The target is a DUF551 domain-containing protein from Serratia, or possibly one domain of it.

Target sequence: MIFKLEFLPSSVTPPPDSQGKKHLVICDEGDYFLGHPMFDNEGDFLCFIVDEIGDSGFPFHQDDYVAWASLPDTDGVTER

Starting minibinder sequence: QPRRRLRLPMRNGDQTLAAGAELLRQFRDGDNAAVLVRDTDGTFWLFVFDANSPRDVRNRAALVDALRRGMTVDVYPAPAQ

Predicted complex (target, then binder):
């Protein structure tokens, strides 16, 4: 399938129900990183953890990136 | 003039990506193989292929090759399963 992605600015934080979902994060130099959001025990957004930087992931706090997009739910694509 | 267009079947496809659309990234998510593309108008498209479908393996490779060659990509609807 094909999906149009909508990027949101870093001033908008992902909601807590985004936990466990893959996201794309754009730094101010235009590079794209695959990652996921991290939340504290109270459900407040902390940072994105991007997978392509180091073994343990790398934190992108709100001032480390400019935009992000949630990736679509692909359950219907892989029904085969 | 040589053919400069790829015709790509996608379940929900009805788009044309202009020549020079940019391949940004490829990644895998379980049984999904994804290709991130930015069209020349700035629109971001995510192509999601079934990594276990021989047809989708071929179509993903064709898309990647077409983008690297700067070809136009005509995405047209294909029947579901």
């Amino acid at each position: 399938m094909i999906f149009k992605l909508e990027f949101l600015p870093s001033s908008v934080t992902p909601p807590p129900d985004s936990q466990g979902k893959k996201h794309l994060v754009i730094c101010d130099e235009g590079d794209y990183f695959l990652g996921h959001p991290m939340f504290d025990n109270e459900g407040d957004f902390l940072c994105f953890i991007v997978d392509e930087i180091g073994d343990s992931g790398f934190p992108f706090h709100q001032d480390d990136y400019v935009a992000w997009a949630s990736l679509p739910d692909t359950d219907g694509v892989t029904e085969r | 003039q040589p053919r400069r267009r790829l015709r790509l079947p996608m379940r929900n496809g009805d788009q044309t990506l202009a020549a020079g659309a940019e391949l940004l990234r490829q990644f895998r998510d379980g049984d999904n193989a994804a290709v991130l593309v930015r069209d020349t108008d700035g629109t971001f498209w995510l192509f999601v292929f079934d990594a276990n479908s021989p047809r989708d393996v071929r179509n993903r490779a064709a898309l990647v090759d077409a983008l690297r060659r700067g070809m136009t990509v005509d995405v047209y609807p294909a029947p579901a399963q």

All structures and binding effects described here were computed rather than measured.

## Step 1: Gly13

The first substitution was glycine 13 to asparagine, in a binder loop that grazed the target's Ile2. The variant was predicted to bind about as tightly as the starting design, which remained the incumbent, or best design so far. Asn13 also only grazed Ile2, so the added side chain apparently found little to do.

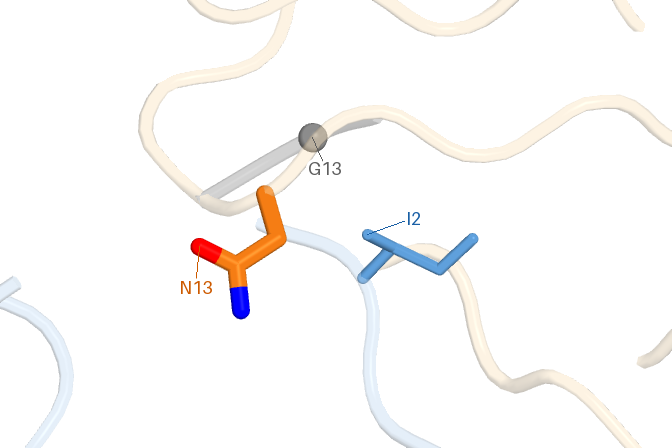
Glycine 13 to asparagine beside Ile2, with the old residue gray, the new one orange and the target blue. Throughout, dashed lines are the polar contacts of just the one model drawn; the description keeps to bonds found in a majority of the models.

## Step 2: Gln15

Glutamine 15 to leucine altered a strand 2 residue resting against the target's Ile2. Modelled engagement persisted essentially unchanged. Leu15 barely reached Ile2, while the binder's Asn32 gained a hydrogen bond to the target's Thr74 backbone. The incumbent stayed.

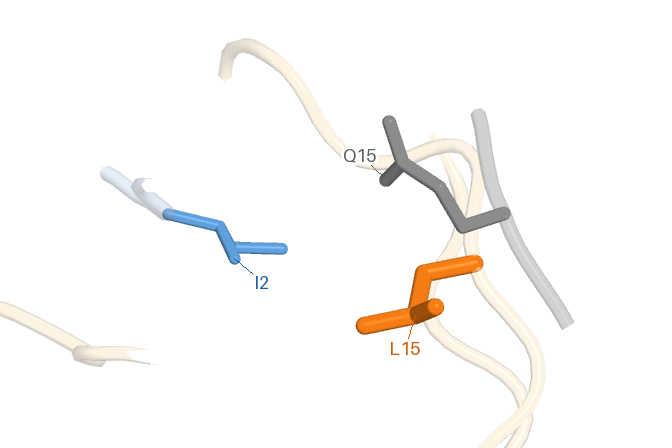
Glutamine 15 to leucine, with the target's Ile2.

## Step 3: Leu46

Leucine 46 to glutamate put a charge on strand 5, where leucine touched the target's Leu5 and Pro72 and made a backbone hydrogen bond with its Phe3. The variant's predicted binding ranked alongside the incumbent's, and it was set aside. Glu46 kept the backbone bond and lay against the target's Leu71 instead, perhaps using its methylene groups as a partial replacement for leucine.

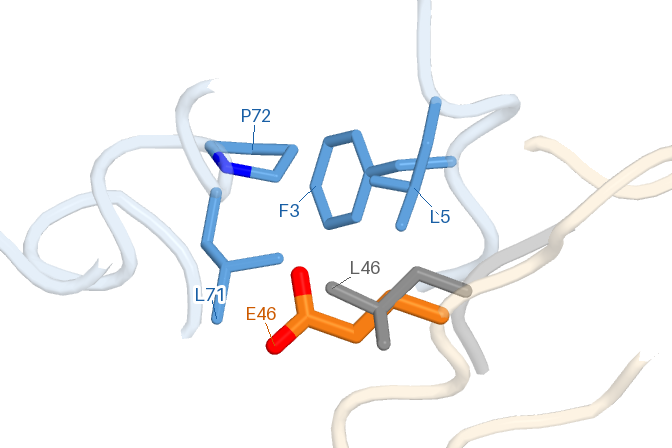
Leucine 46 to glutamate, with the target's Phe3, Leu5, Leu71 and Pro72.

## Step 4: Arg25

Arginine 25 to asparagine replaced a strand 3 residue that formed a salt bridge with the target's Glu52. The variant was predicted to bind about as well and was not kept. Asn25 lost the bridge and only brushed the target's Tyr32 and Leu34, suggesting that the charge pair had contributed little.

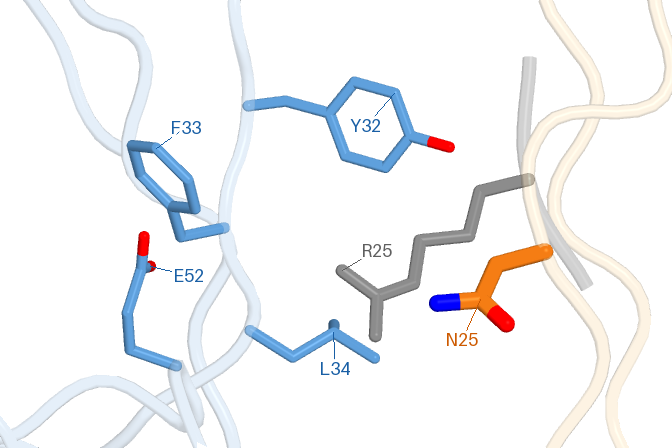
Arginine 25 to asparagine, with the target's Tyr32, Phe33, Leu34 and Glu52.

## Step 5: Asn12

Asparagine 12 to leucine changed a loop residue that touched the target's Met1 and Ile2 and hydrogen-bonded to the Ile2 backbone. There was reason to expect neither stronger nor weaker binding. Leu12 still touched Met1 and bonded to Ile2 backbone to backbone, which needs no polar side chain. The binder's Arg11 lost contact with Met1. The incumbent stood.

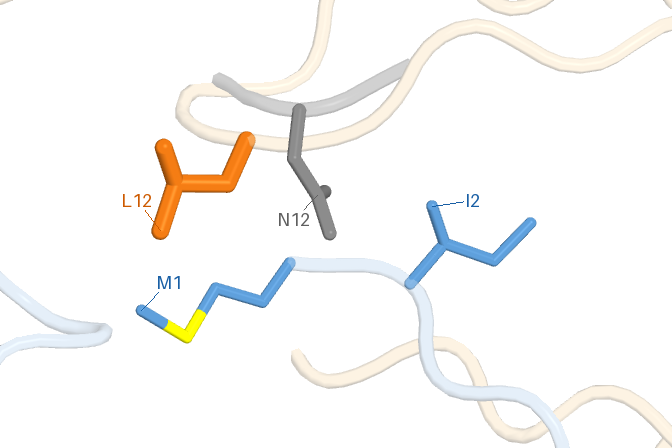
Asparagine 12 to leucine, with the target's Met1 and Ile2.

## Step 6: Arg11

Arginine 11 to threonine shortened a loop residue lying against the target's Met1. The modelled complex held about as tightly as the incumbent's, and Arg11 stayed. Thr11 scarcely reached Met1, and the binder's Asn12 stopped packing against the target's Ile2, so both contacts seemed dispensable.

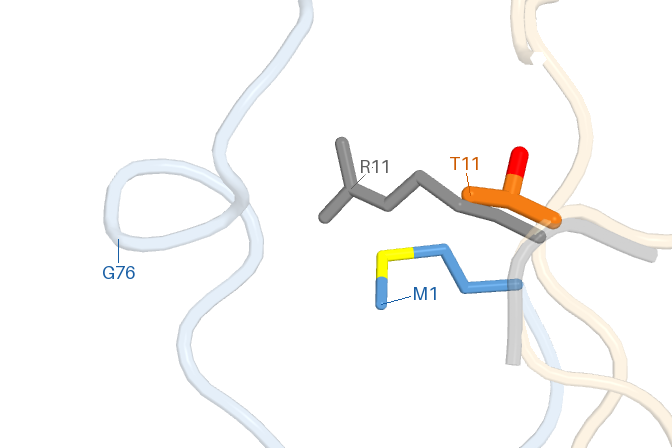
Arginine 11 to threonine, with the target's Met1 and Gly76.

## Step 7: Arg11

Arginine 11 to methionine offered the target's Met1 a long, uncharged neighbour in place of a charged one. Predicted engagement held steady, as did the incumbent. Met11 preserved the contact, but neither length nor charge appeared to matter much here.

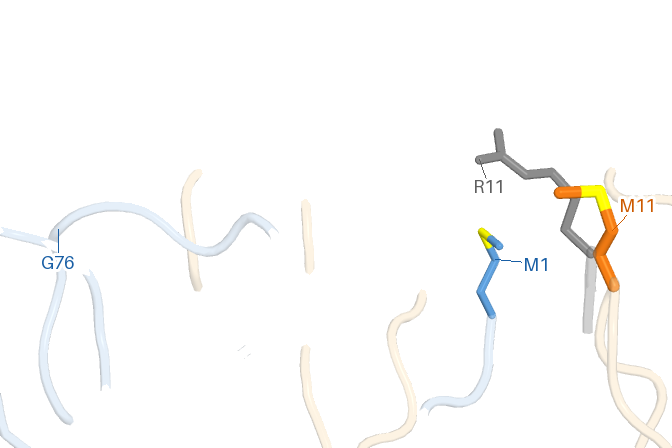
Arginine 11 to methionine, with the target's Met1 and Gly76.

## Step 8: Phe47

Phenylalanine 47 to methionine removed a strand 5 ring that leaned on the target's Ile2. The variant likely ranked alongside the incumbent as a binder and was passed over. Met47 also met Ile2, suggesting that a flexible hydrophobic chain could do the ring's job.

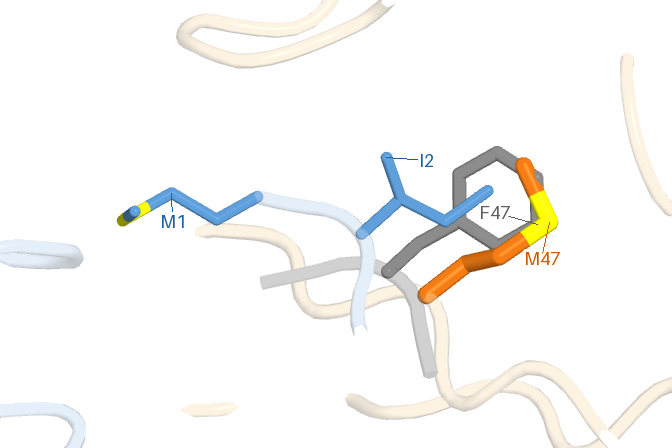
Phenylalanine 47 to methionine, with the target's Met1 and Ile2.

## Step 9: Val75

Valine 75 to isoleucine enlarged a strand 6 residue with no steady target contact. The variant was computed to bind about as well and was dropped. Ile75 just reached the target's Ile2 while the binder's Gln15 lost its hold there, possibly an even trade.

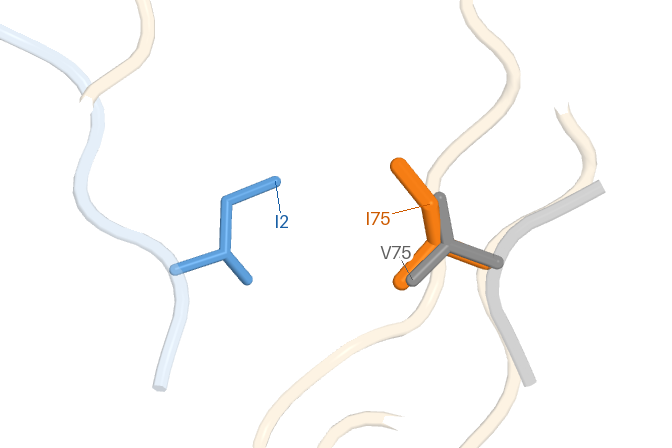
Valine 75 to isoleucine, with the target's Ile2.

## Step 10: Gln81

Glutamine 81 to tyrosine changed the binder's last residue, which grazed the target's Arg80. Binding was expected to be neither stronger nor weaker, and Gln81 stayed. Tyr81 made no lasting contact, probably because a chain end does little to hold a ring in place.

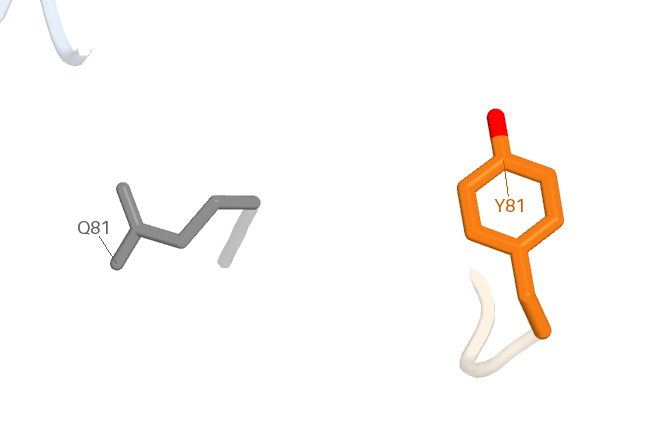
Glutamine 81 to tyrosine, with the old binder laid onto the new pose and no target residue close enough to draw.

## Step 11: Asn32

Asparagine 32 to leucine replaced a strand 4 residue that touched and hydrogen-bonded to the target's Thr74. The resulting complex was predicted to hold more tightly, and the variant became the incumbent. Leu32 gave up the hydrogen bond but nestled against both Thr74 and the target's Val77. Covering their methyl groups was probably worth more than a polar bond that water could also supply.

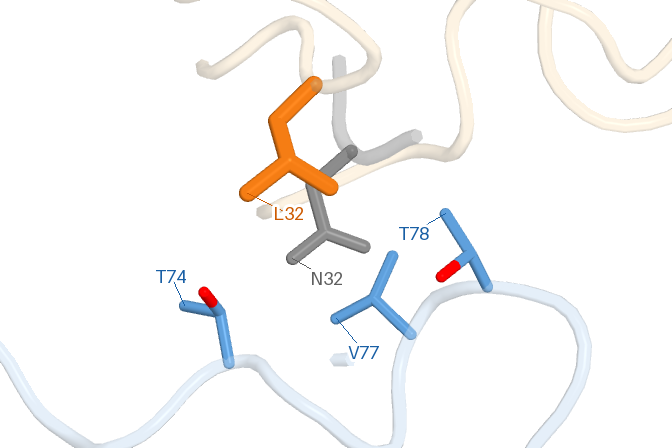
Asparagine 32 to leucine, with the target's Thr74, Val77 and Thr78.

## Step 12: Arg25

Arginine 25 to phenylalanine was tried on this incumbent, in which the arginine hydrogen-bonded to the target's Tyr32 backbone. Modelled engagement intensified, and the variant took over, carrying both Leu32 and Phe25. The ring settled against the target's Leu24, Tyr32 and Phe33. Elsewhere, the binder's Phe27, Phe44 and Leu46 gained contacts with the target's Leu71, Leu5 and Pro72, respectively. Since asparagine had made no difference, the benefit probably came from covering this hydrophobic patch rather than from removing a charge.

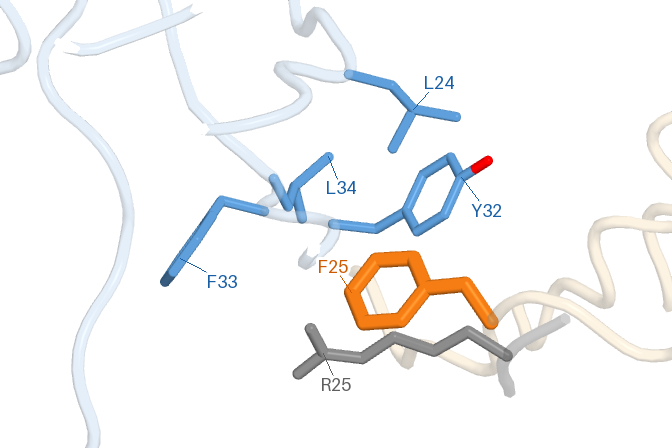
Arginine 25 to phenylalanine, with the target's Leu24, Tyr32, Phe33 and Leu34.

## Step 13: Leu46

Leucine 46 to alanine trimmed the side chain touching the target's Leu5 and Pro72. The variant's predicted binding ranked far below the incumbent's, and it was rejected. Ala46 kept Leu5 and the backbone bond to the target's Phe3 but lost Pro72. The binder's Phe25, Phe27 and Leu36 also lost contact with the target's Phe33, Leu24 and Tyr32, respectively. Alanine may have left a hollow that loosened neighbouring packing, whereas the longer glutamate, tolerated in the starting design, could partly fill the space.

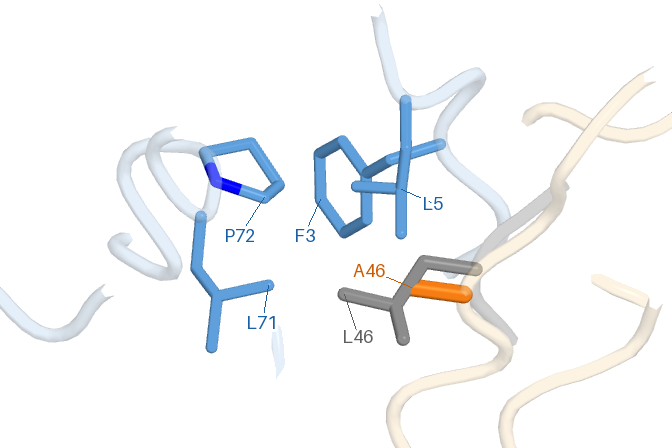
Leucine 46 to alanine, with the target's Phe3, Leu5, Leu71 and Pro72.

## Step 14: Trp45

Tryptophan 45 to isoleucine shrank a strand 5 residue spanning the target's Ile2, Phe3 and Lys4. The variant was predicted to bind about as well, and Trp45 stayed. Ile45 reached only Ile2, so the ring's broader coverage seemed to add little.

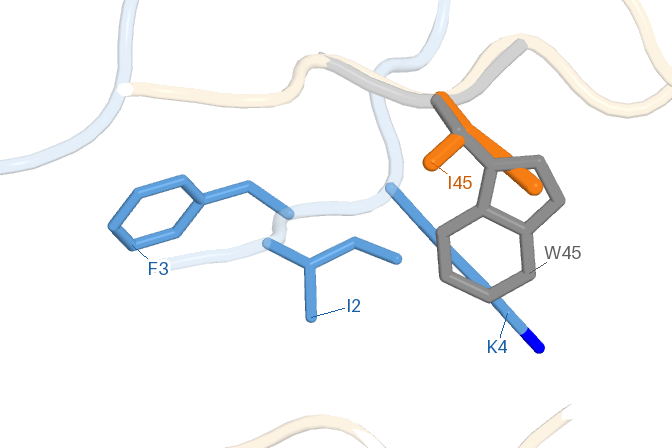
Tryptophan 45 to isoleucine, with the target's Ile2, Phe3 and Lys4.

## Step 15: Gln15

Glutamine 15 to isoleucine revisited a contact with the target's Ile2. There was reason to expect similar binding, leaving the incumbent in place. Ile15 kept that contact, while the binder's Phe44 parted from the target's Leu5. As with leucine, extra hydrophobicity here brought no evident reward.

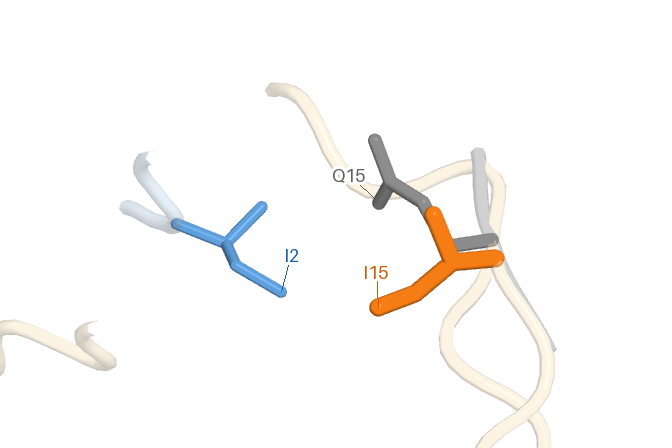
Glutamine 15 to isoleucine, with the target's Ile2.

## Step 16: Leu46

Leucine 46 to isoleucine reshaped the side chain against the target's Leu5 and Pro72. The modelled complex held about as tightly, and Leu46 stayed. Ile46 preserved both contacts and the backbone bond, and also packed against the target's Phe3, while the binder's Asp29 reached the target's Leu34. Matching leucine's volume was probably enough.

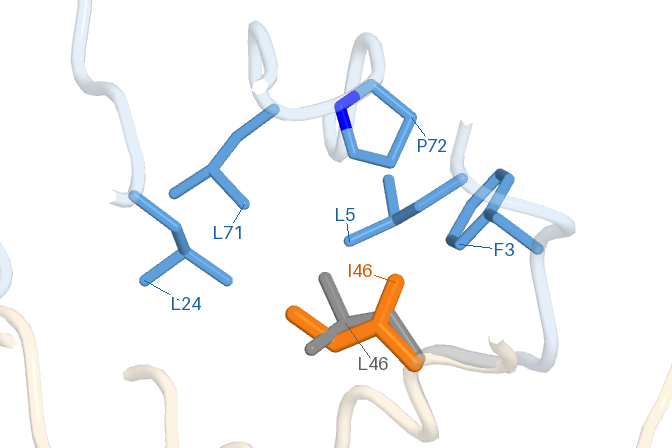
Leucine 46 to isoleucine, with the target's Phe3, Leu5, Leu24, Leu71 and Pro72.

## Step 17: Leu46

Leucine 46 to phenylalanine put a ring where leucine met the target's Leu5 and Pro72. Predicted engagement waned, and the variant was discarded. Phe46 kept its backbone bond and touched the target's Phe3, Leu5, Leu71 and Pro72, but the binder's Phe27 lost the target's Leu24 and Leu71. The ring may have crowded out its neighbour, so a residue's own new contacts could come at a net cost.

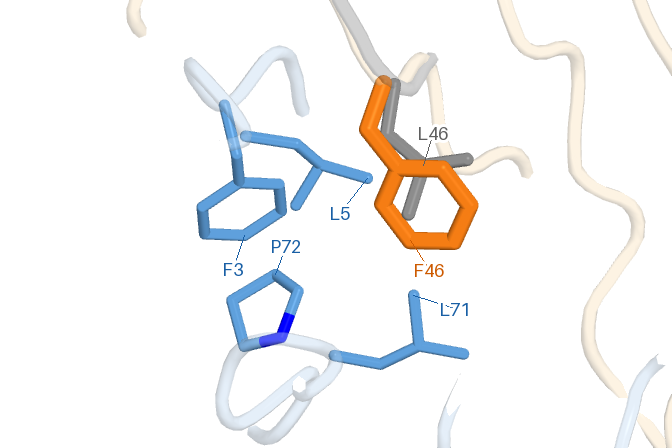
Leucine 46 to phenylalanine, with the target's Phe3, Leu5, Leu71 and Pro72.

## Step 18: Arg28

Arginine 28 to leucine changed a strand 3 residue that skimmed the target's Leu34. The variant likely ranked level with the incumbent as a binder and was not adopted. Leu28 likewise only skimmed Leu34, presumably too distant to bury useful surface.

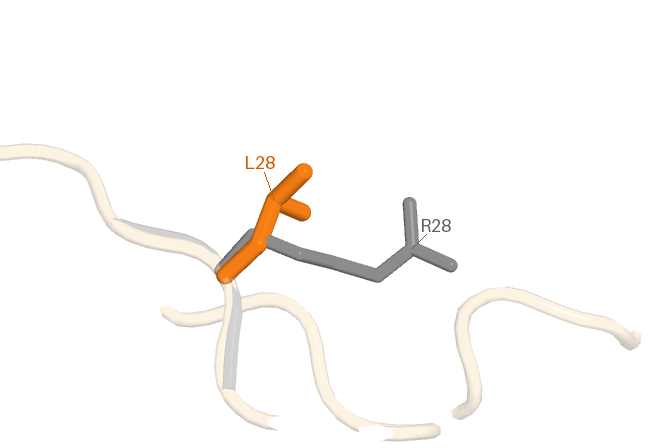
Arginine 28 to leucine, with no target residue close enough to draw.

## Step 19: Phe47

Phenylalanine 47 to leucine again replaced the ring against the target's Ile2. The variant was predicted to bind about as well, and the incumbent stayed. Leu47 maintained the contact, though the binder's Asp29 no longer packed against the target's Lys22. As with methionine, aromaticity seemed unnecessary.

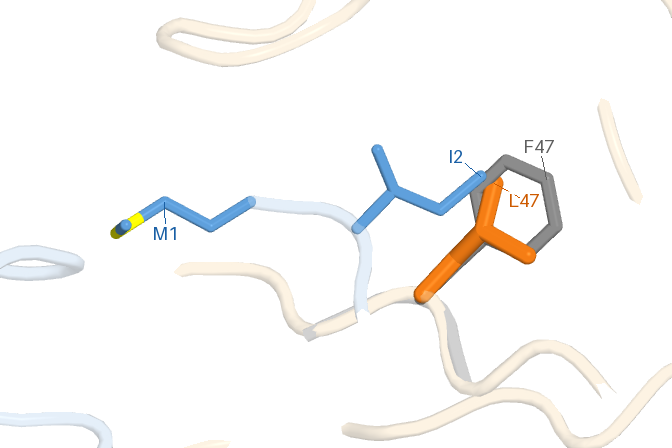
Phenylalanine 47 to leucine, with the target's Ile2 and Met1.

## The resulting design

The best design overall came from step 12 and carried asparagine 32 to leucine and arginine 25 to phenylalanine. It was predicted to bind far better than the start, with a confidently modelled interface.

Final sequence: QPRRRLRLPMRNGDQTLAAGAELLFQFRDGDLAAVLVRDTDGTFWLFVFDANSPRDVRNRAALVDALRRGMTVDVYPAPAQ

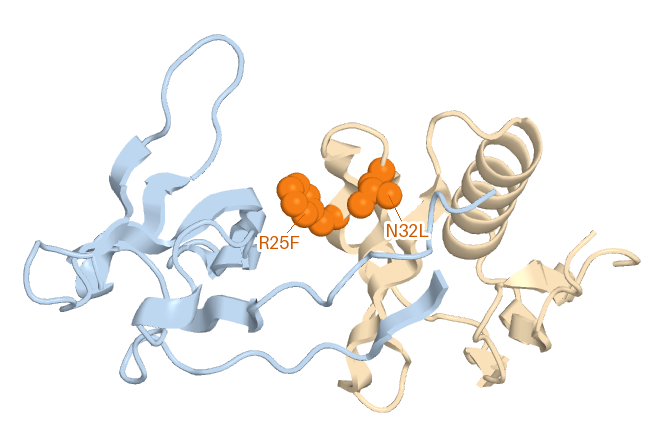
The whole final complex, with the target pale blue, the binder pale orange and the side chains that differ from the start as orange spheres.

## What this target wants

The predictions favored hydrophobic packing around a strand pairing, in which the binder's Phe44, Leu46 and Val48 made backbone hydrogen bonds with the target's Leu5, Phe3 and Met1. They favored an aromatic ring at binder position 25 against the target's Leu24, Tyr32 and Phe33, and leucine at 32 against its Thr74 and Val77. Position 46 was best served by a medium-sized side chain such as leucine or isoleucine, with glutamate tolerated in the one earlier setting tested. The binder's Phe27 and Leu36 completed the hydrophobic surface, though neither was varied.

The choices to avoid were alanine at 46 above all, then phenylalanine there, both of which disturbed neighbouring contacts. Positions 45 and 47 accepted smaller hydrophobic residues. The substitutions tried at 11, 12, 13, 15, 28, 75 and 81 left predicted binding about the same, so added hydrophobicity seemed to pay only where it could fit snugly against the target's own nonpolar groups.